The target is isopentenyl-diphosphate delta-isomerase.

Target sequence: MNQPEVILVTEFDEAIGTMEKMEAHRRGLLHRAFSVFILNEAGDILLQQRAMGKYHSPGLWTNACCSHQFPGETTADAAHRRLMEEMGFDCPLEEIFAFTYRTAFDNGLVEHEFDHVLIGTYNGAIHPDSTEVNDYRYMSASQILELMEQEPDRFTSWFHLALPRVLKHLNMSVTSAGM

Starting minibinder sequence: QKTFSELVEKIYDLIDEGKDDEEVLEALLEELREAAKENGFFDVLELEKNSNGKYTLVIYFREKR

This is the structural model for those sequences.
Amino acid sequence: MNQPEVILVTEFDEAIGTMEKMEAHRRGLLHRAFSVFILNEAGDILLQQRAMGKYHSPGLWTNACCSHQFPGETTADAAHRRLMEEMGFDCPLEEIFAFTYRTAFDNGLVEHEFDHVLIGTYNGAIHPDSTEVNDYRYMSASQILELMEQEPDRFTSWFHLALPRVLKHLNMSVTSAGM
Amino acid sequence: QKTFSELVEKIYDLIDEGKDDEEVLEALLEELREAAKENGFFDVLELEKNSNGKYTLVIYFREKR
């Protein structure tokens, strides 16, 4: 019986209430969420494969961690908590942008999220929680983009939307030094 | 022959920069729909104008069984 609450928000990310997670998804209400992207020193991106027991997108590949803030929890605190819970590590994180999206699933659930996107660098050991994460790996951006084009149904919907913007942000950070 | 990911990037570039001309966004959305049809992955793609005047992509995402 796991019924955590999420923070309902306006399109300006203003908190307007809370609701049980599954009810928010059944009603398609806009709620606060976050996505964590992790790179190693080679610049490869850490992917996780969602466990088969997840309520949507089981077995699909996605970024290192994504979840919801509890009522009263900051985005930073929630991201650090869930990264440790899901992947068994923590590292410094920086929020780089936020965006709103809506995805409907065949099971009648709707993901409607104000998604805060954070980035970090980590090169140590990874100890995933097998009830949440089936597998993990690092892959280069070019390999990921090629796989997303060739096998799009292996990746979560939000990953298709978020990754291009994350890569653009990273390119701007990398290219600021020297064309 | 733009990829799905390249089209998503272009659409969000325009939205984020405030250069969200409706005709340009709808043209890019149509290219995105064509890319999605070729993959058989996404069912419906639309632009929805939010109360703040910005656009959101709306995707129906089918889970494989």
């Amino acid at each position: 019986m796991n019924q955590p609450e999420v923070i309902l928000v306006t399109e300006f990310d203003e908190a307007i209430g809370t609701m049980e997670k599954m009810e928010a998804h059944r009603r398609g209400l806009l709620h606060r969420a976050f996505s964590v992207f992790i790179l190693n020193e080679a610049g490869d991106i850490l992917l996780q494969q969602r466990a088969m027991g997840k309520y949507h997108s089981p077995g699909l590949w996605t970024n290192a961690c994504c979840s919801h803030q509890f009522p009263g929890e900051t985005t930073a605190d929630a991201a650090h908590r869930r990264l440790m819970e899901e992947m068994g590590f923590d590292c410094p994180l920086e929020e780089i942008f936020a965006f709103t999206y809506r995805t409907a699933f065949d099971n009648g659930l709707v993901e409607h999220e104000f998604d805060h996107v954070l980035i970090g660098t980590y090169n140590g050991a990874i100890h995933p929680d097998s009830t949440e994460v089936n597998d993990y790996r690092y892959m280069s951006a070019s390999q990921i983009l090629e796989l997303m084009e060739q096998e799009p149904d292996r990746f979560t919907s939000w990953f298709h939307l978020a990754l291009p913007r994350v890569l653009k942000h990273l390119n701007m950070s990398v290219t600021s030094a020297g064309m | 022959q733009k990829t799905f990911s390249e089209l998503v990037e272009k659409i969000y570039d325009l939205i984020d920069e405030g250069k969200d001309d409706e005709e340009v966004l709808e043209a890019l959305l149509e290219e995105l729909r064509e890319a999605a049809k070729e993959n058989g992955f996404f069912d419906v793609l639309e632009l929805e104008k939010n109360s703040n005047g910005k656009y959101t992509l709306v995707i129906y995402f089918r889970e494989k069984r």

All structures and outcomes here come from computation, not from experiment.

Problem. L57, on the binder's second strand, only grazes target Y101, R102 and L161. Were the binder to carry L57F, how would it fare against the target relative to the starting design, our first reference?

Solution. It is predicted to do better, and L57F enters the reference. F57 rests against target L161 and forms a backbone hydrogen bond with R102. A flat ring may suit this spot better than branched leucine.

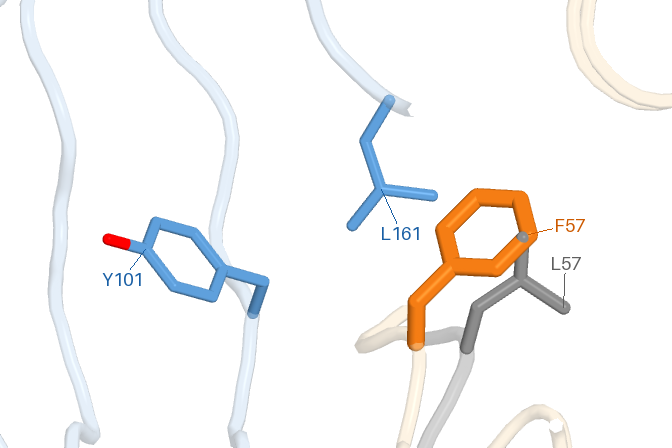
L57F near target Y101 and L161, with the old side chain gray, the new one orange and target residues blue. In every panel, a dashed line is a polar contact in that particular model; the text goes by what most predictions agree on, which may be fewer bonds.

Problem. In the binder's first helix, the backbone of F4 hydrogen-bonds to target E149. Is F4Y worth synthesizing if our goal is tighter predicted binding?

Solution. No, it is predicted to bind far worse. No reliable placement on the target emerges, perhaps because the added hydroxyl has no room.

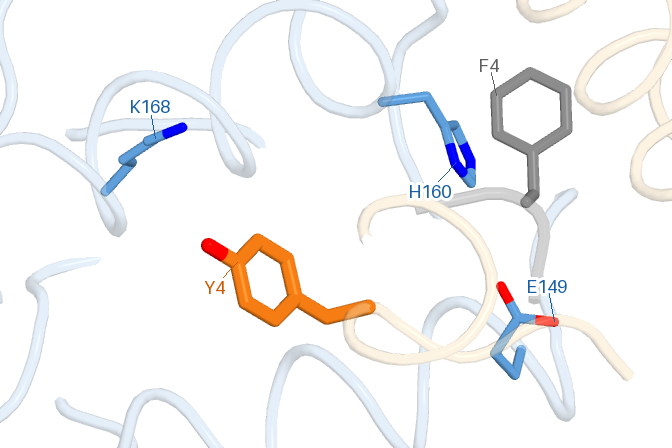
F4Y overlaid on the reference pose, with target E149, H160 and K168.

Problem. Binder F57 contacts target R102 and L161. If our budget covers only improvements, does F57H qualify?

Solution. It doesn't; predicted binding is flat. H57 merely brushes target T100 and Y101, while binder E63 gains hydrogen bonds to target A104 and S157. Those may compensate, or either ring may serve here.

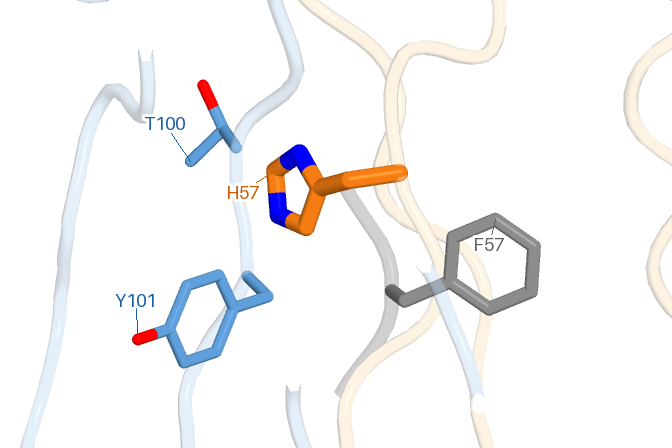
F57H near target T100 and Y101, with the old binder overlaid on the new pose.

Problem. F41, in a binder loop, lies against target P152, D153 and H160. Would F41L tighten or loosen the modelled grip?

Solution. Neither, by prediction, so the reference stands. L41 keeps target P152 and H160 but gives up D153, suggesting that a large aliphatic side chain can replace the ring.

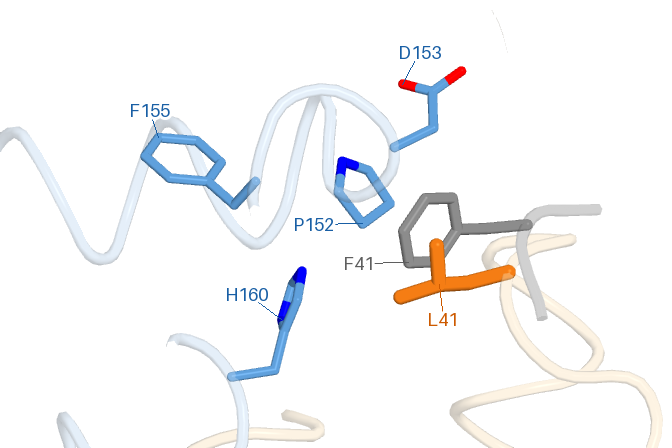
F41L with target P152, D153, F155 and H160.

Problem. Y12, in the binder's first helix, leans on target R165. After Y12V, is the binder expected to hold on more or less avidly?

Solution. Far less avidly, the prediction says, with no convincing bound arrangement. Valine is probably too short to lie along the arginine, and it suits helices poorly.

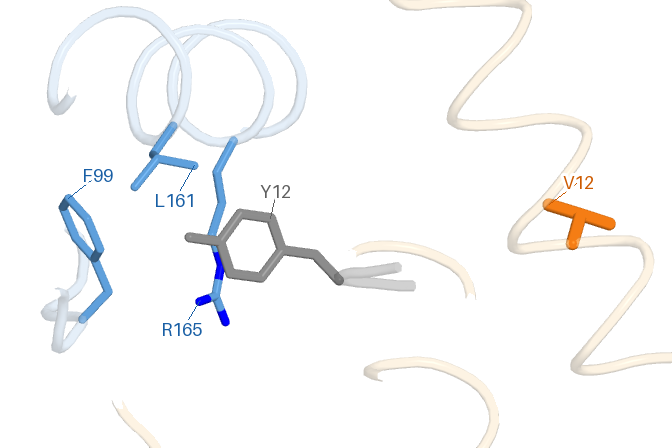
Y12V overlaid on the reference pose, with target F99, L161 and R165.

Problem. N50, on the binder's first strand, touches target E11. How would N50Q compare with the reference?

Solution. Better, as computed, and the edit is kept. Q50 still touches target E11. The longer amide may sit more comfortably, but the contacts do not explain the gain.

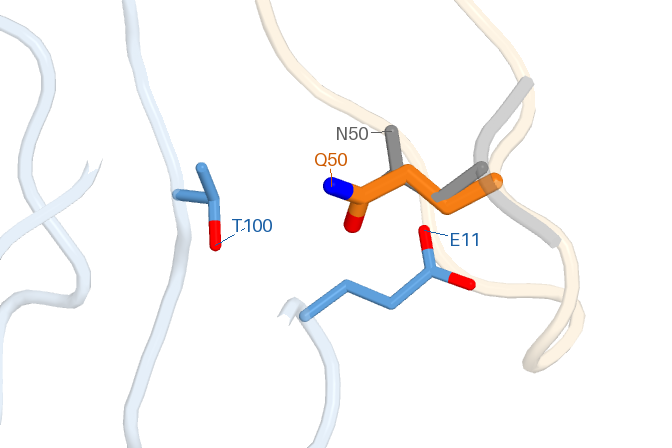
N50Q with target E11 and T100.

Problem. F61, on the binder's second strand, touches target L60, F105 and S157 and pairs its backbone with A104. Is F61P worth making?

Solution. No, it is predicted to bind worse. P61 touches only target A104, without the hydrogen bond. Proline lacks a backbone NH, which likely undermines strand pairing here.

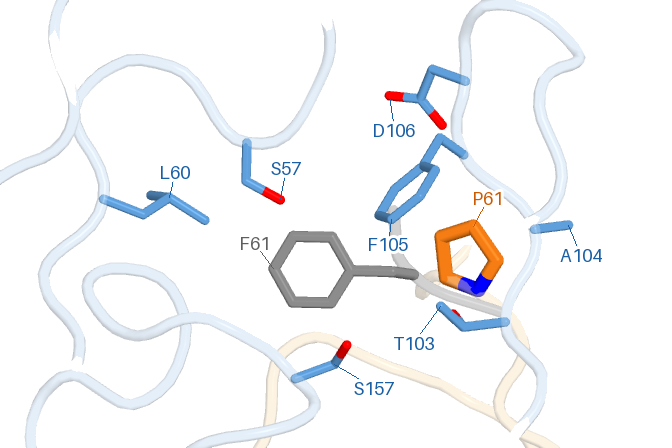
F61P with target S57, L60, T103, A104, F105, D106 and S157.

Problem. Next door, binder Y60 rests on target A104. Does Y60I earn a place in our budget?

Solution. It doesn't; predicted binding falls sharply. The binder docks differently, with I60 against target R165. Tyrosine may help hold the original alignment.

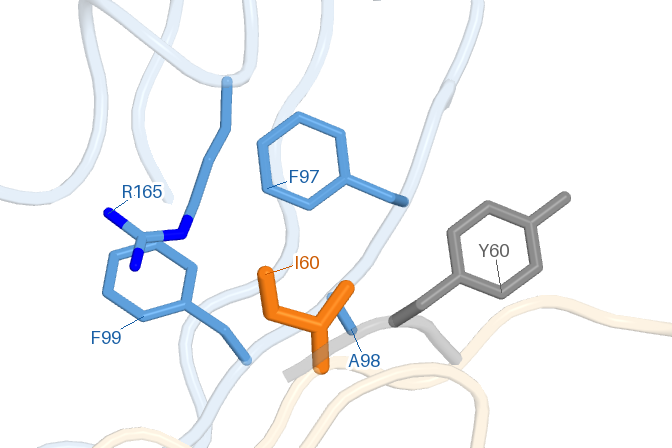
Y60I near target F97, A98, F99 and R165, with the old binder overlaid on the new pose.

Problem. T56, on the same binder strand, touches target T100 and Y101. Would T56M tighten or loosen the modelled grip?

Solution. Tighten it, by prediction, and T56M joins the reference. M56 keeps both contacts and adds target R102 and H112. Long, flexible methionine plausibly covers more of the target's sheet.

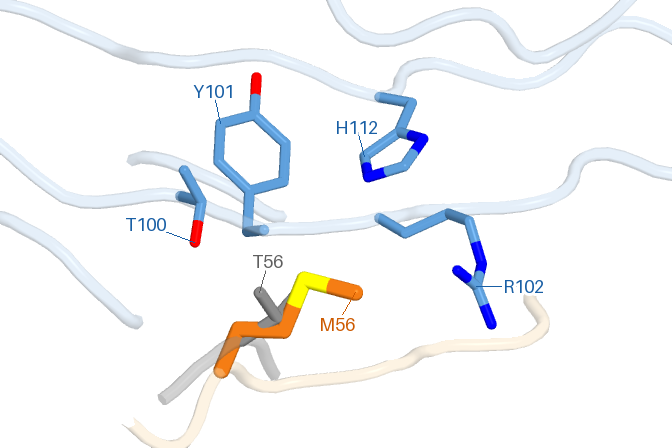
T56M with target T100, Y101, R102 and H112.

Problem. Return to binder Y12, lying against target R165. After Y12F, is predicted binding more or less avid?

Solution. Less avid, as modelled. The new ring keeps target R165 and adds F99, so the contacts do not explain the loss. Tyrosine's hydroxyl may suit the charged surroundings.

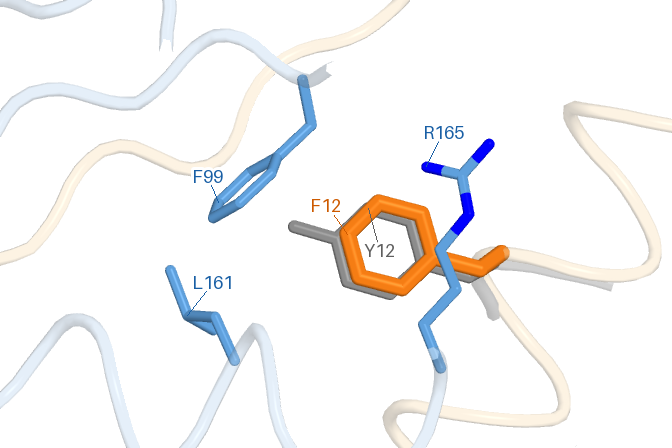
Y12F with target F99, L161 and R165.

Problem. On the binder's second strand, I59 pairs with the backbone of target R102 and A104 and touches T103 and L161. Binder F61 pairs with target A104 and touches F105. How would I59L and F61V fare together?

Solution. They are expected to do better than the reference, and both are carried forward. L59 keeps the same partners, and V61 retains its pairing and adds target T103, though binder F41 leaves target H160. The strands may fit more snugly, but this trial cannot credit either edit alone.

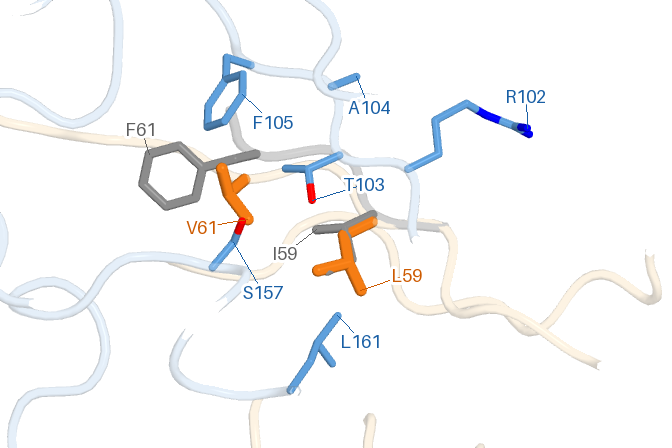
I59L and F61V with target R102, T103, A104, F105, S157 and L161.

Problem. Binder loop residue N52 touches target E11 and F12 and hydrogen-bonds to the E11 backbone. Is N52T worth synthesizing?

Solution. Probably not; predicted binding looks unchanged, so N52 stays. T52 touches both residues without that bond, which may be dispensable or offset by a new one between binder V61 and target D106.

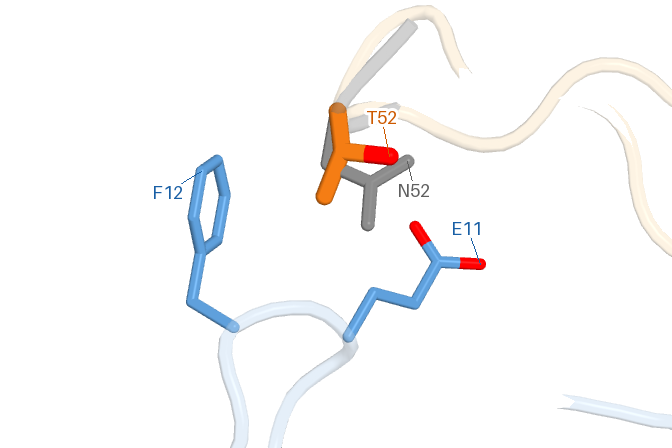
N52T with target E11 and F12.

Problem. N39, in the binder's second helix, touches target P152. With funds only for improvements, does N39Q qualify?

Solution. It doesn't; predicted binding goes down. Q39 still meets target P152, and small contact shifts along the binder's first helix offer no clear explanation.

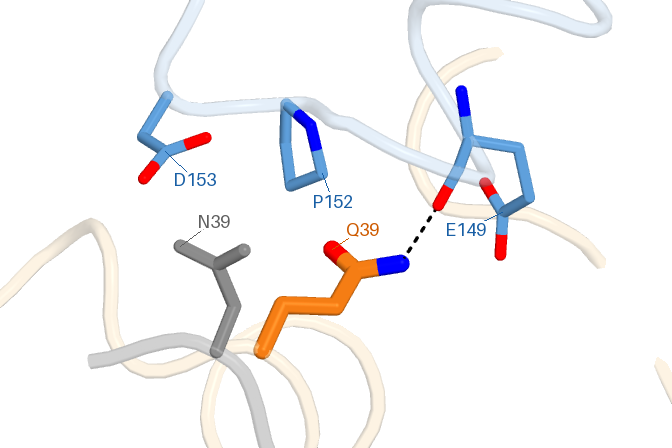
N39Q with target E149, P152 and D153.

Problem. Binder F41 sits against target P152 and D153, and binder N52 engages target E11 and F12. Would F41V with N52T tighten or loosen the modelled grip?

Solution. Loosen it greatly, by prediction. Both positions keep their neighbors, though T52 lacks the hydrogen bond to target E11. Since N52T alone looks neutral, suspicion falls on the small valine or on the combination.

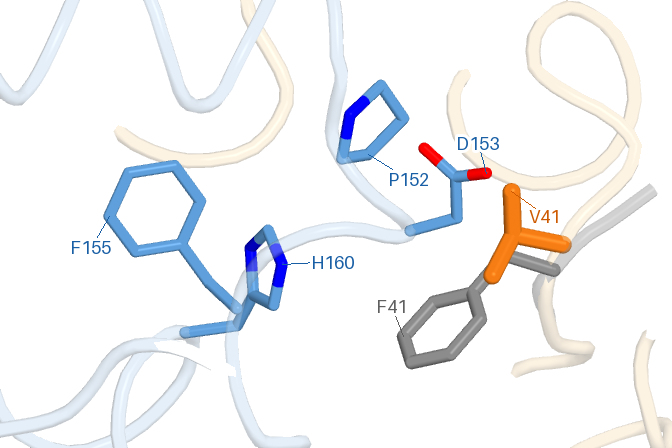
F41V, from the paired edits, with target P152, D153, F155 and H160.

Problem. In a binder loop, S51 hydrogen-bonds to target E11 through both backbone and side chain. After S51L, is predicted binding more or less avid?

Solution. Far less avid, as computed. The binder settles differently, with L51 against target P152 and D153. Leucine cannot replace serine's hydroxyl, so a polar anchor is probably lost.

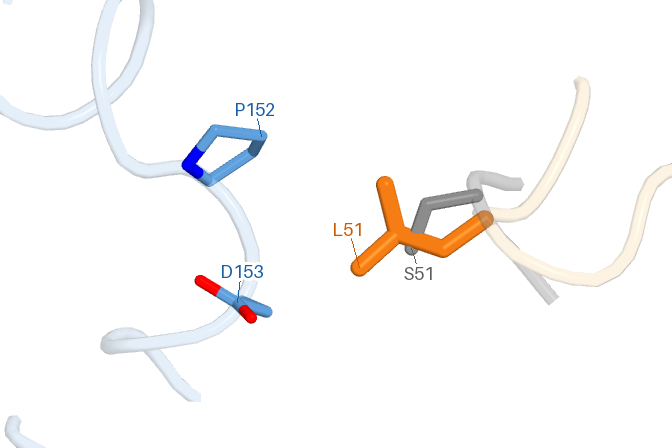
S51L near target P152 and D153, with the old binder overlaid on the new pose.

Problem. Consider binder F41 again, beside target P152 and D153. How would F41V alone fare against the reference?

Solution. It is predicted to do worse, though less severely than with N52T. V41 keeps both partners. Given that leucine is tolerated in an earlier reference, valine probably lacks the bulk to cover them well.

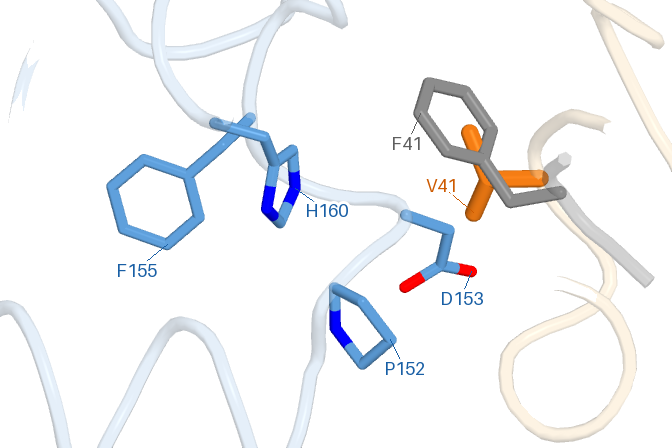
F41V alone, with target P152, D153, F155 and H160.

The best design carries N50Q, T56M, L57F, I59L and F61V. Its interface is confidently modelled, and it is predicted to bind far better than the start.

Final sequence: QKTFSELVEKIYDLIDEGKDDEEVLEALLEELREAAKENGFFDVLELEKQSNGKYMFVLYVREKR

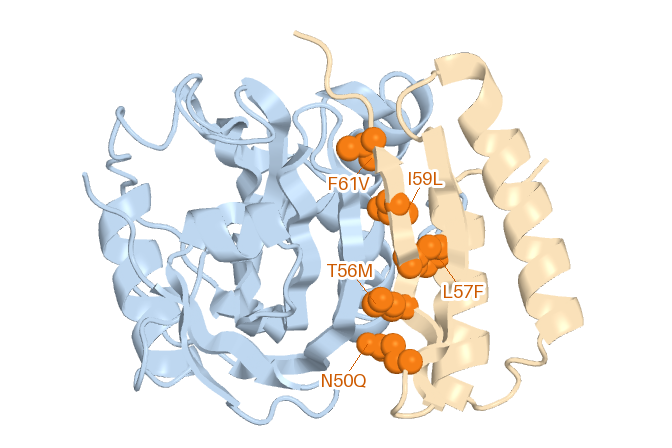
The final complex, with the target pale blue, the binder pale orange and the changed side chains as orange spheres.

So what does this target want? The predictions favor a binder strand that pairs with the backbone of target R102 and A104. Along that binder strand, they favor methionine at 56, a ring at 57, tyrosine at 60, and leucine at 59 together with valine at 61. Elsewhere on the binder, they favor phenylalanine at 4, tyrosine at 12 against target R165, and asparagine at 39 with a large hydrophobic residue at 41 against target P152. Facing target E11, the preferred binder residues are polar: glutamine at 50 and serine at 51.

The predictions argue against proline at binder position 61, valine at 12 or 41, isoleucine at 60 and leucine at 51. Even conservative edits deserve care: adding a hydroxyl at 4, removing one at 12 or lengthening the amide at 39 is each expected to weaken binding.